We began with a nanobody set against a thioredoxin family protein from Priestia flexa.

The target: MVFIMNSQYKAKAELYSDQASIKQLNQKLKESQDLYVYYYQVNCEHCKRVSPFLIPLAKKQGKEFTILNLEKYPDGWNQMFIMETPTLIYYRNGQEFGRIEGEHTEEEYKNFFKKY

The starting design: DVQLVESGGGLVQPGGSLRLSCAASGRSVSDNNNGWFRQAPGKEREFVVAILRVGTTKDAVSLEGRFTISRDNAKNTVYLQINSLRPEDTAVYYCASRRYDLSGSGGGFGPRRYWGQGTLVTVSS

Predicted structure:
Amino acid sequence: MVFIMNSQYKAKAELYSDQASIKQLNQKLKESQDLYVYYYQVNCEHCKRVSPFLIPLAKKQGKEFTILNLEKYPDGWNQMFIMETPTLIYYRNGQEFGRIEGEHTEEEYKNFFKKY
Amino acid sequence: DVQLVESGGGLVQPGGSLRLSCAASGRSVSDNNNGWFRQAPGKEREFVVAILRVGTTKDAVSLEGRFTISRDNAKNTVYLQINSLRPEDTAVYYCASRRYDLSGSGGGFGPRRYWGQGTLVTVSS
């Protein structure tokens, strides 16, 4: 029981290890040629369903990746015109090229990564 | 409650221009962030452009600056100017509004986001 709970805690912490503040995100947008940003909420059932496969998939793309918690950094909703969570946005040189909003299948997210 | 009604869609020739309107009621467009999305048949809805409450605009760079948002506070209307139309611009265009919330995103009183019913733009191939 205890080692299982510790393993789940450690795995969850590693899953979200690429989190940034809104200030750090703005800096990454200035610095990165290519950047994926995952916008989510902790208390979001759609986010809970997709994060376990979306985050590892995003990390495999070989481009910069970061995560923004919209409960902790609510300015992100308005600065990036986020209409729902989960939302994944691809930026090139700090400018949005495309986004995918709402809960999608793993295949739909793979197609998004192929396009961008 | 905010209601959004798009208009101005229709059939246009490639290379042409079109202006879509989004008439808002219930709240001033200057109190919200406003934007446009589009959805082509069989494709994901995609972001086109937004104008934030403070006046800053954001657009999808992949659209090469062909899409310009503006607002007219006196008419409570948001516009989308589409230039150099291409067949791939064929889609239903949706006006969207997100309420500015000083207390935090997703929280606070009442609905935070609104969608119009959409207006169809068809660019002949």
């Amino acid at each position: 029981m205890v080692f299982i709970m510790n393993s789940q805690y450690k795995a969850k912490a590693e899953l979200y290890s690429d989190q940034a503040s809104i200030k750090q995100l703005n800096q990454k947008l200035k610095e990165s040629q290519d950047l994926y940003v995952y916008y989510y909420q902790v208390n979001c059932e759609h986010c809970k369903r997709v994060s376990p496969f979306l985050i590892p998939l995003a990390k495999k793309q070989g481009k910069e990746f970061t995560i923004l918690n919209l409960e902790k950094y609510p300015d992100g909703w308005n600065q990036m015109f986020i209409m729902e969570t989960p939302t994944l946005i691809y930026y090139r040189n700090g400018q949005e090229f495309g986004r995918i909003e709402g809960e999608h299948t793993e295949e739909e997210y793979k197609n998004f990564f192929k396009k961008y | 409650d905010v209601q959004l009604v798009e208009s101005g869609g229709g059939l246009v020739q490639p290379g042409g221009s079109l202006r879509l309107s989004c008439a808002a009621s219930g709240r001033s467009v200057s109190d919200n962030n406003n934007g446009w999305f589009r959805q082509a048949p069989g494709k994901e809805r995609e972001f086109v452009v937004a104008i934030l409450r403070v006046g800053t605009t954001k657009d999808a760079v992949s659209l090469e600056g062909r899409f310009t948002i503006s607002r007219d506070n006196a008419k409570n209307t948001v516009y989308l100017q589409i230039n150099s139309l291409r067949p791939e611009d064929t889609a239903v265009y949706y006006c969207a509004s997100r309420r500015y919330d000083l207390s935090g995103s997703g929280g606070g009183f009442g609905p935070r986001r609104y969608w119009g019913q959409g207006t169809l733009v068809t660019v002949s191939s």

Every structure and outcome here was computed, and none was confirmed by experiment. Numbering runs sequentially along each chain, without an antibody scheme.

The nanobody sat on the target with both its loops and its framework. Its Asn33, Phe37, Phe47, Ala50 and Ala96 surrounded the target's Phe81, while its Arg98, Arg113 and Trp115 met Met83 in the same target loop. Framework residues Val61 and Ser62 lay along a target strand. This design was our first baseline, and substitutions were carried forward only when a variant outranked the baseline of the moment.

## N33S/R113T

In CDR1, Asn33 hydrogen-bonded to the target's Asn78 and leaned on Phe81. In CDR3, Arg113 lay against target Met83 and hydrogen-bonded to its backbone. With both replaced, the variant ranked far lower. It could not be placed reliably, perhaps because the shorter side chains no longer reached their partners.

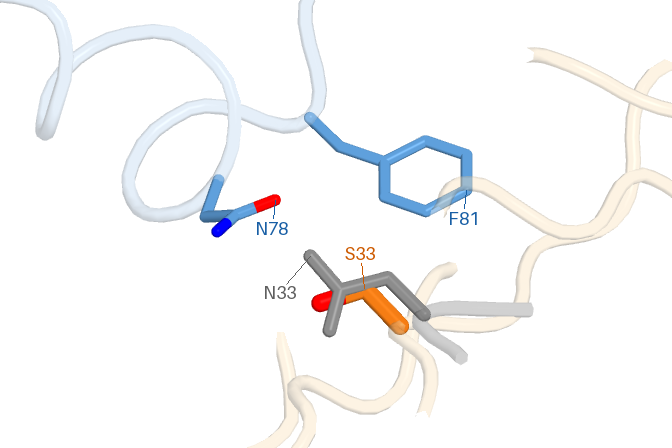
N33S near target Asn78 and Phe81, with the old side chain gray, the new one orange and target residues blue. Here and below, any dashes link polar atoms that lie close in one sampled model; the text counts only contacts that most of the models share.

## A96D/Y100R

Within CDR3, Ala96 rested on target Phe81 and Tyr100 on target Asn78. This pair of substitutions ranked worse. The pose shifted, with Arg100 against target Trp77 and Asp96 lacking a steady partner. Burying a charge beside an aromatic ring may have been costly, though neither change was tested alone.

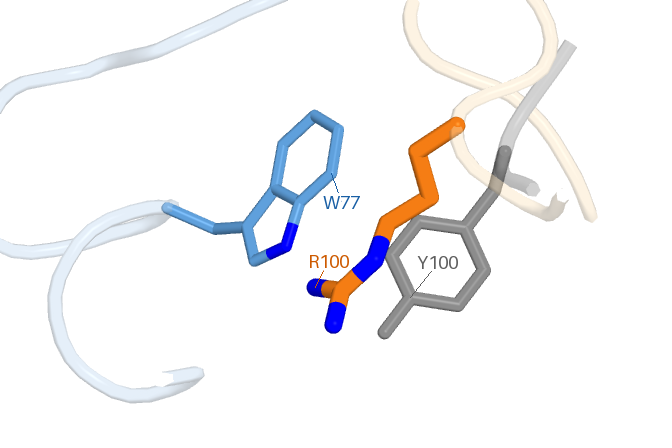
Y100R near target Trp77, with the old binder laid onto the new pose.

## N33R/R113I

Here arginine replaced Asn33, the partner of target Asn78 and Phe81, and isoleucine replaced Arg113 beside target Met83. The ranking fell steeply, and no dependable pose emerged. Crowding in CDR1 or a lost hydrogen bond in CDR3 could have been responsible.

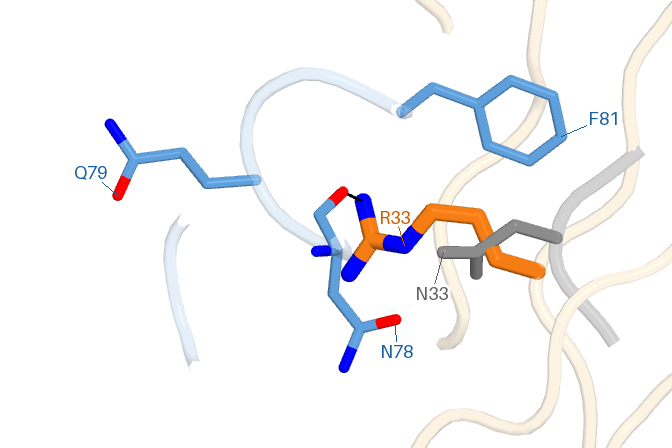
N33R beside target Asn78, Gln79 and Phe81.

## R113M

Next, Arg113 alone, on target Met83, became methionine, which is long but uncharged. The variant ranked far worse and had no credible pose. Methionine's side chain cannot donate a hydrogen bond, so arginine's polar tip probably mattered at the target backbone.

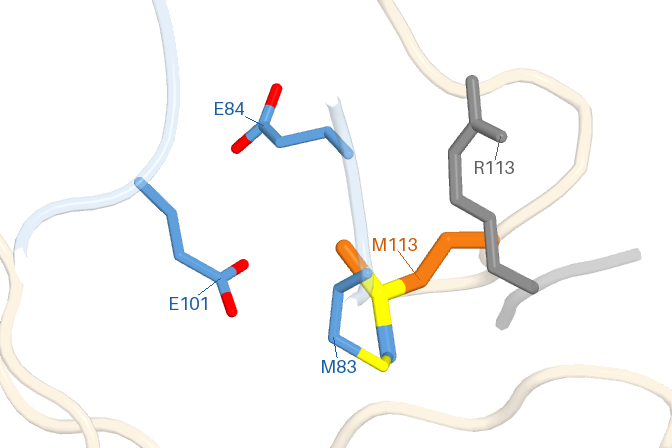
R113M beside target Met83, Glu84 and Glu101.

## G35A/R99S/Y114L

The binder's Gly35, Arg99 and Tyr114 only grazed target Phe81, Asn78 and Met83, respectively. Changing all three gave a much lower rank and an uncertain placement. Such faint contacts did not explain the drop, although alanine may have lacked room at position 35.

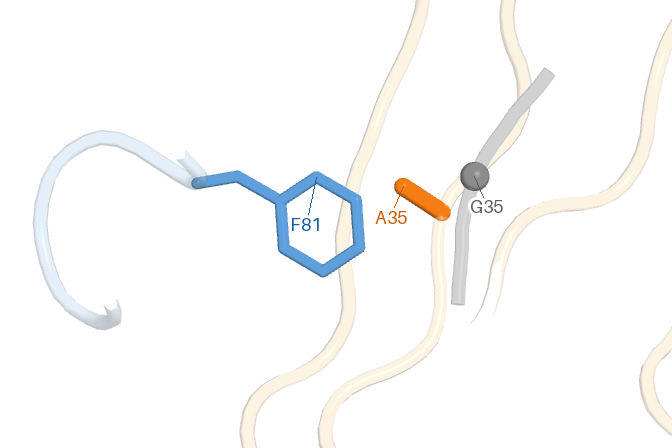
G35A next to target Phe81.

## A50I/K58S/D101H

In CDR2, Ala50 touched target Phe81, and Lys58 lay along target Gln79, hydrogen-bonding to its backbone. CDR3's Asp101 brushed target Asn78. The variant ranked far below the baseline, with no trustworthy pose. Isoleucine might have crowded the target's ring, but the other substitutions could not be excluded.

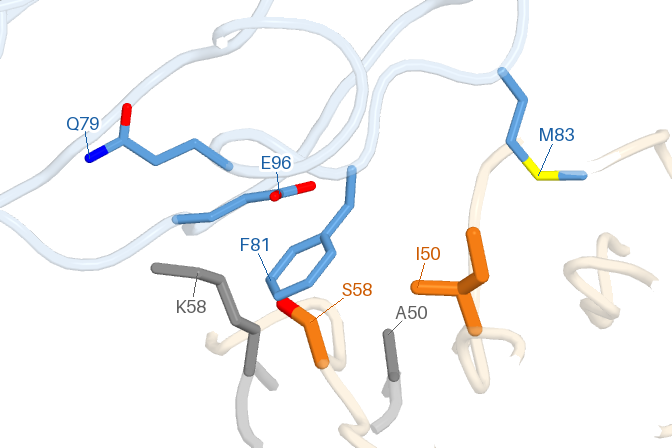
K58S and A50I with target Gln79, Phe81, Met83 and Glu96.

## S97P/G106L

Ser97 and Gly106, both in CDR3, made glancing contact with target Met83 and Trp77, respectively. Predicted binding became much worse, and the complex was left unresolved. Adding proline and removing glycine both restrict a backbone, so the loop may have lost its shape.

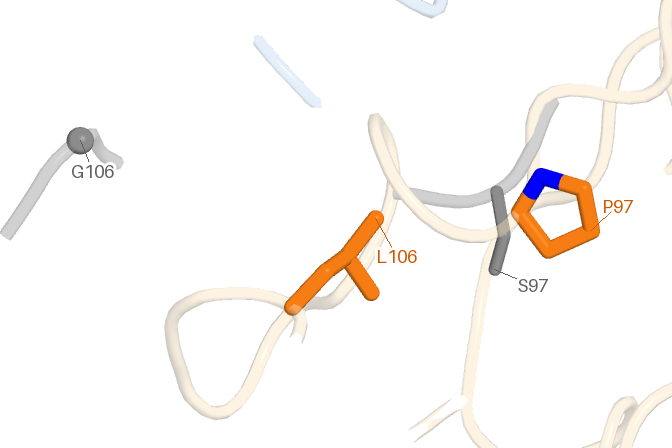
G106L and S97P laid onto the earlier design's pose, with no target residue close enough to draw.

## A96N/S97F/D101V

Staying in CDR3, Ala96 sat against target Phe81, while Ser97 and Asp101 skimmed target Met83 and Asn78. This combination ranked far lower and yielded no reliable pose. Larger side chains at the loop's base plausibly disturbed the fit.

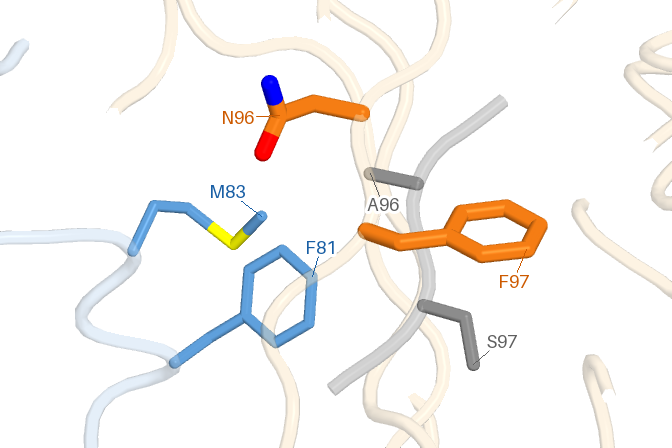
A96N and S97F near target Phe81 and Met83.

## G35V

CDR1's Gly35, just within reach of target Phe81, now changed on its own. With valine there, the design was predicted to bind far worse. No convincing pose remained, and I would infer that the branched side chain took space the target's ring needed.

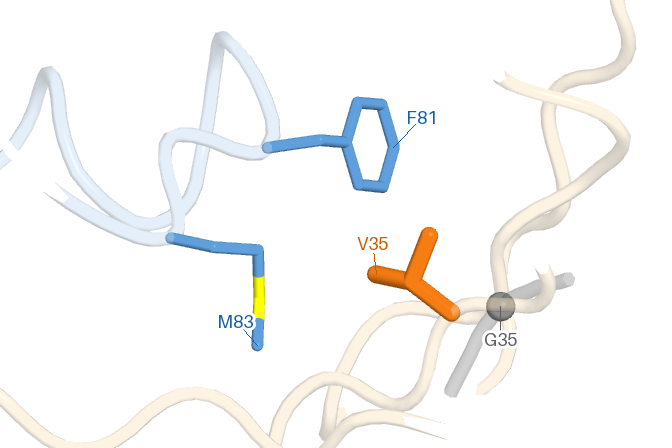
G35V beside target Phe81 and Met83.

## R98L/G107S

CDR3's Arg98 lay against target Trp77 and Met83 and hydrogen-bonded to the backbone of Ile82. Gly107, further along CDR3, had no steady contact. The variant ranked higher and became the baseline. Leu98 nestled against target Phe81 and Met83, the binder's Arg113 gained contact with target Trp77, and Ser107 stayed free. Leucine probably suited this hydrophobic patch well enough to offset the lost hydrogen bond, though serine may also have contributed.

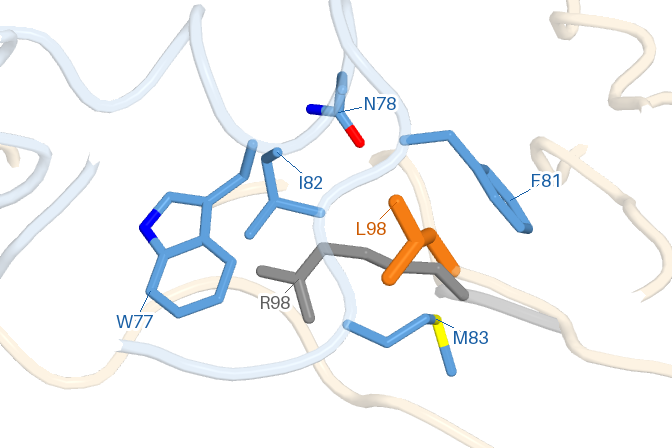
R98L among target Trp77, Asn78, Phe81, Ile82 and Met83.

## N34M/R113T

CDR1's Asn34 lightly touched target Phe81, while CDR3's Arg113 now spanned target Trp77 and Met83, still bonding to the latter's backbone. The result ranked far worse, without a dependable pose. That echoed the earlier losses of Arg113, although methionine's share was unknown.

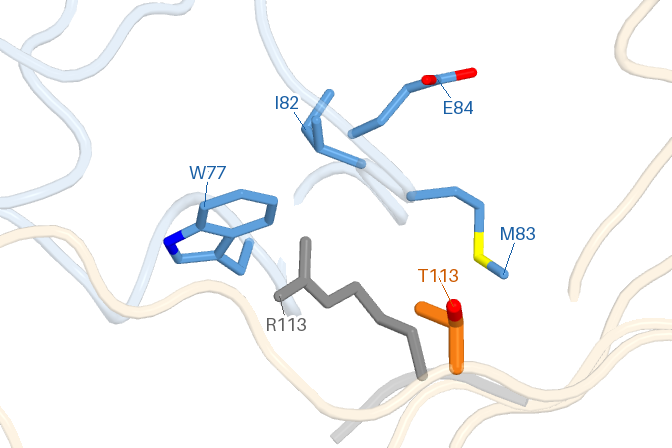
R113T near target Trp77, Ile82, Met83 and Glu84.

## G35S/L102F

The binder's Gly35 grazed target Phe81, and CDR3's Leu102 rested on Pro74 in a target helix. This variant ranked lower. Both new residues kept those contacts, but binder Ala96 lost target Phe81. Binder Leu98 gained target Asn78, and binder Glu44 met target Ile100 while leaving the like-charged Glu108. Serine may have nudged the target's ring, in keeping with G35V, but its effect was not isolated.

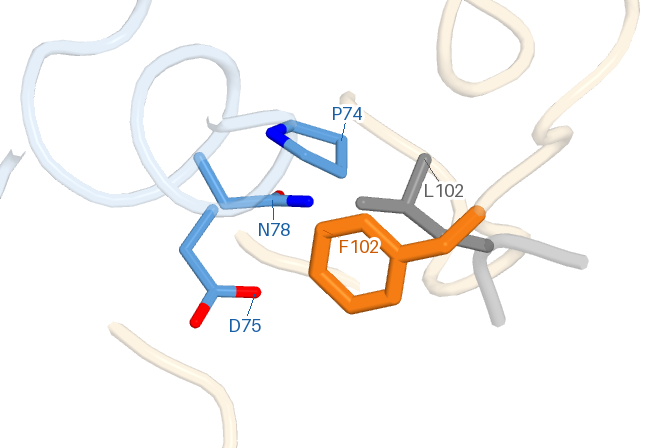
L102F beside target Pro74, Asp75 and Asn78.

## P111W

CDR3's Pro111 sat against target Trp77. Putting tryptophan there sent the design far down the ranking, with no reliable placement. Proline's compact, rigid ring may have shaped the loop while fitting a space too small for tryptophan.

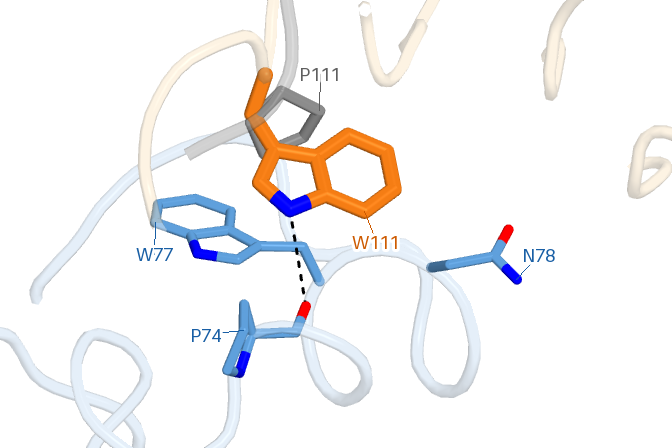
P111W near target Pro74, Trp77 and Asn78.

## K58L

In this baseline, CDR2's Lys58 simply leaned on target Gln79. The leucine variant was predicted to bind better, and it was carried forward. Leu58 met target Met80 instead, suggesting that a nonpolar side chain suited this end of the helix. The serine tried earlier would have offered little such surface.

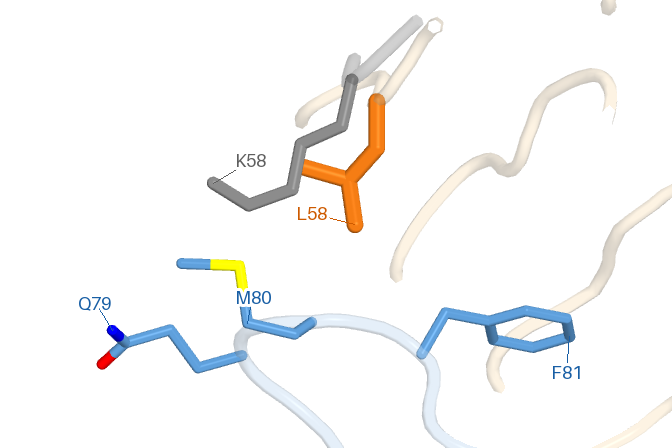
K58L beside target Gln79, Met80 and Phe81.

## N34L/G104I/G108S

CDR1's Asn34 brushed target Phe81. In CDR3, Gly104 had no steady partner, and Gly108 skimmed target Gln41, Asn43 and Glu71. Together the substitutions ranked higher, giving a new baseline. Leu34 still only brushed the target's ring, and neither Ile104 nor Ser108 made lasting contact, but CDR2's Leu52 now reached target Gln79. The benefit may have come indirectly through loop shape, and no single substitution could take the credit.

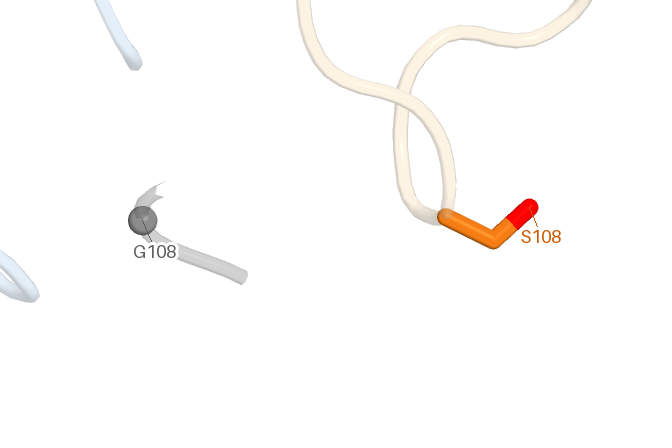
G108S, with the old binder laid onto the new pose and no target residue close enough to draw.

## L34M/R53T

The binder's Leu34 was at the edge of target Phe81, and CDR2's Arg53 had no consistent contact. The variant ranked much worse. Met34 kept the faint touch, while binder Leu52 lost target Gln79. That small change hardly explained so large a fall.

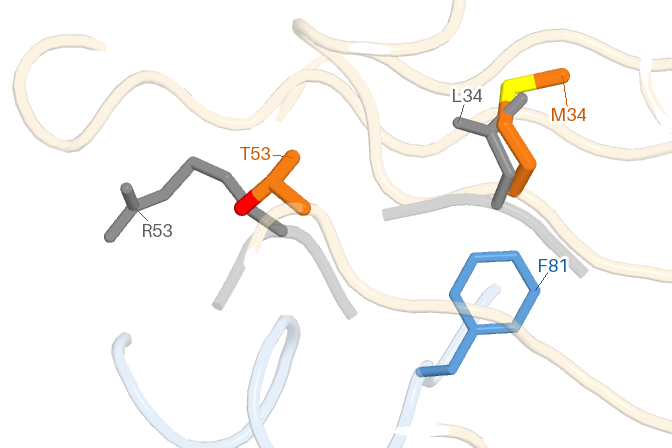
L34M and R53T with target Phe81.

## S97I

Ser97, at the base of CDR3, only just reached target Met83. Isoleucine ranked far lower and left the pose uncertain. As with proline and phenylalanine earlier, the loop may have needed a small polar residue here.

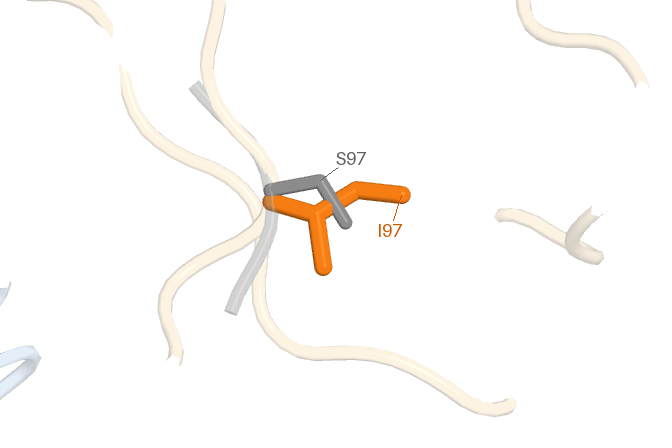
S97I laid onto the earlier design's pose, with no target residue close enough to draw.

## What this target wants

The best design carried N34L/K58L/R98L/G104I/G107S/G108S. It ranked far higher than the start, and its interface was predicted with confidence.

Its sequence: DVQLVESGGGLVQPGGSLRLSCAASGRSVSDNNLGWFRQAPGKEREFVVAILRVGTTLDAVSLEGRFTISRDNAKNTVYLQINSLRPEDTAVYYCASLRYDLSISGSSFGPRRYWGQGTLVTVSS

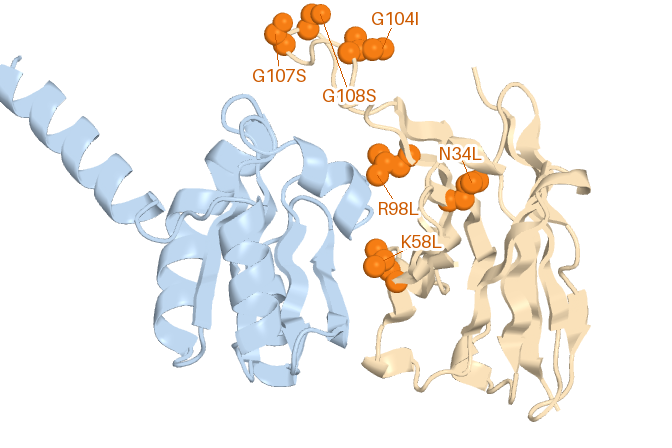
The final complex, with the target pale blue, the binder pale orange and side chains that differ from the start as orange spheres.

So what should we take away? The predictions favored a hydrophobic cradle for the target's Phe81 and Met83, built from the binder's aromatic Phe37, Phe47 and Trp115, its Leu98, and small residues at 35, 50 and 96. At the rim, binder Asn33 hydrogen-bonded to target Asn78, and binder Arg113, for which methionine was no substitute, held the backbone of target Met83.

Along the target helix, the favored design offered largely nonpolar surfaces: Tyr100, Leu102 and Pro111 around target Pro74 and Trp77, Leu52 on target Gln79, and Leu58 on target Met80. The binder's Val61 and Ser62, never varied, paired with the target strand through backbone hydrogen bonds.

The predictions argued against replacing the binder's Arg113, enlarging its Gly35 or Ser97, or putting tryptophan at 111. Larger polar residues at 96 and methionine at 34 also fared poorly, though only in combinations. Even a residue that hardly met the target could be costly to change.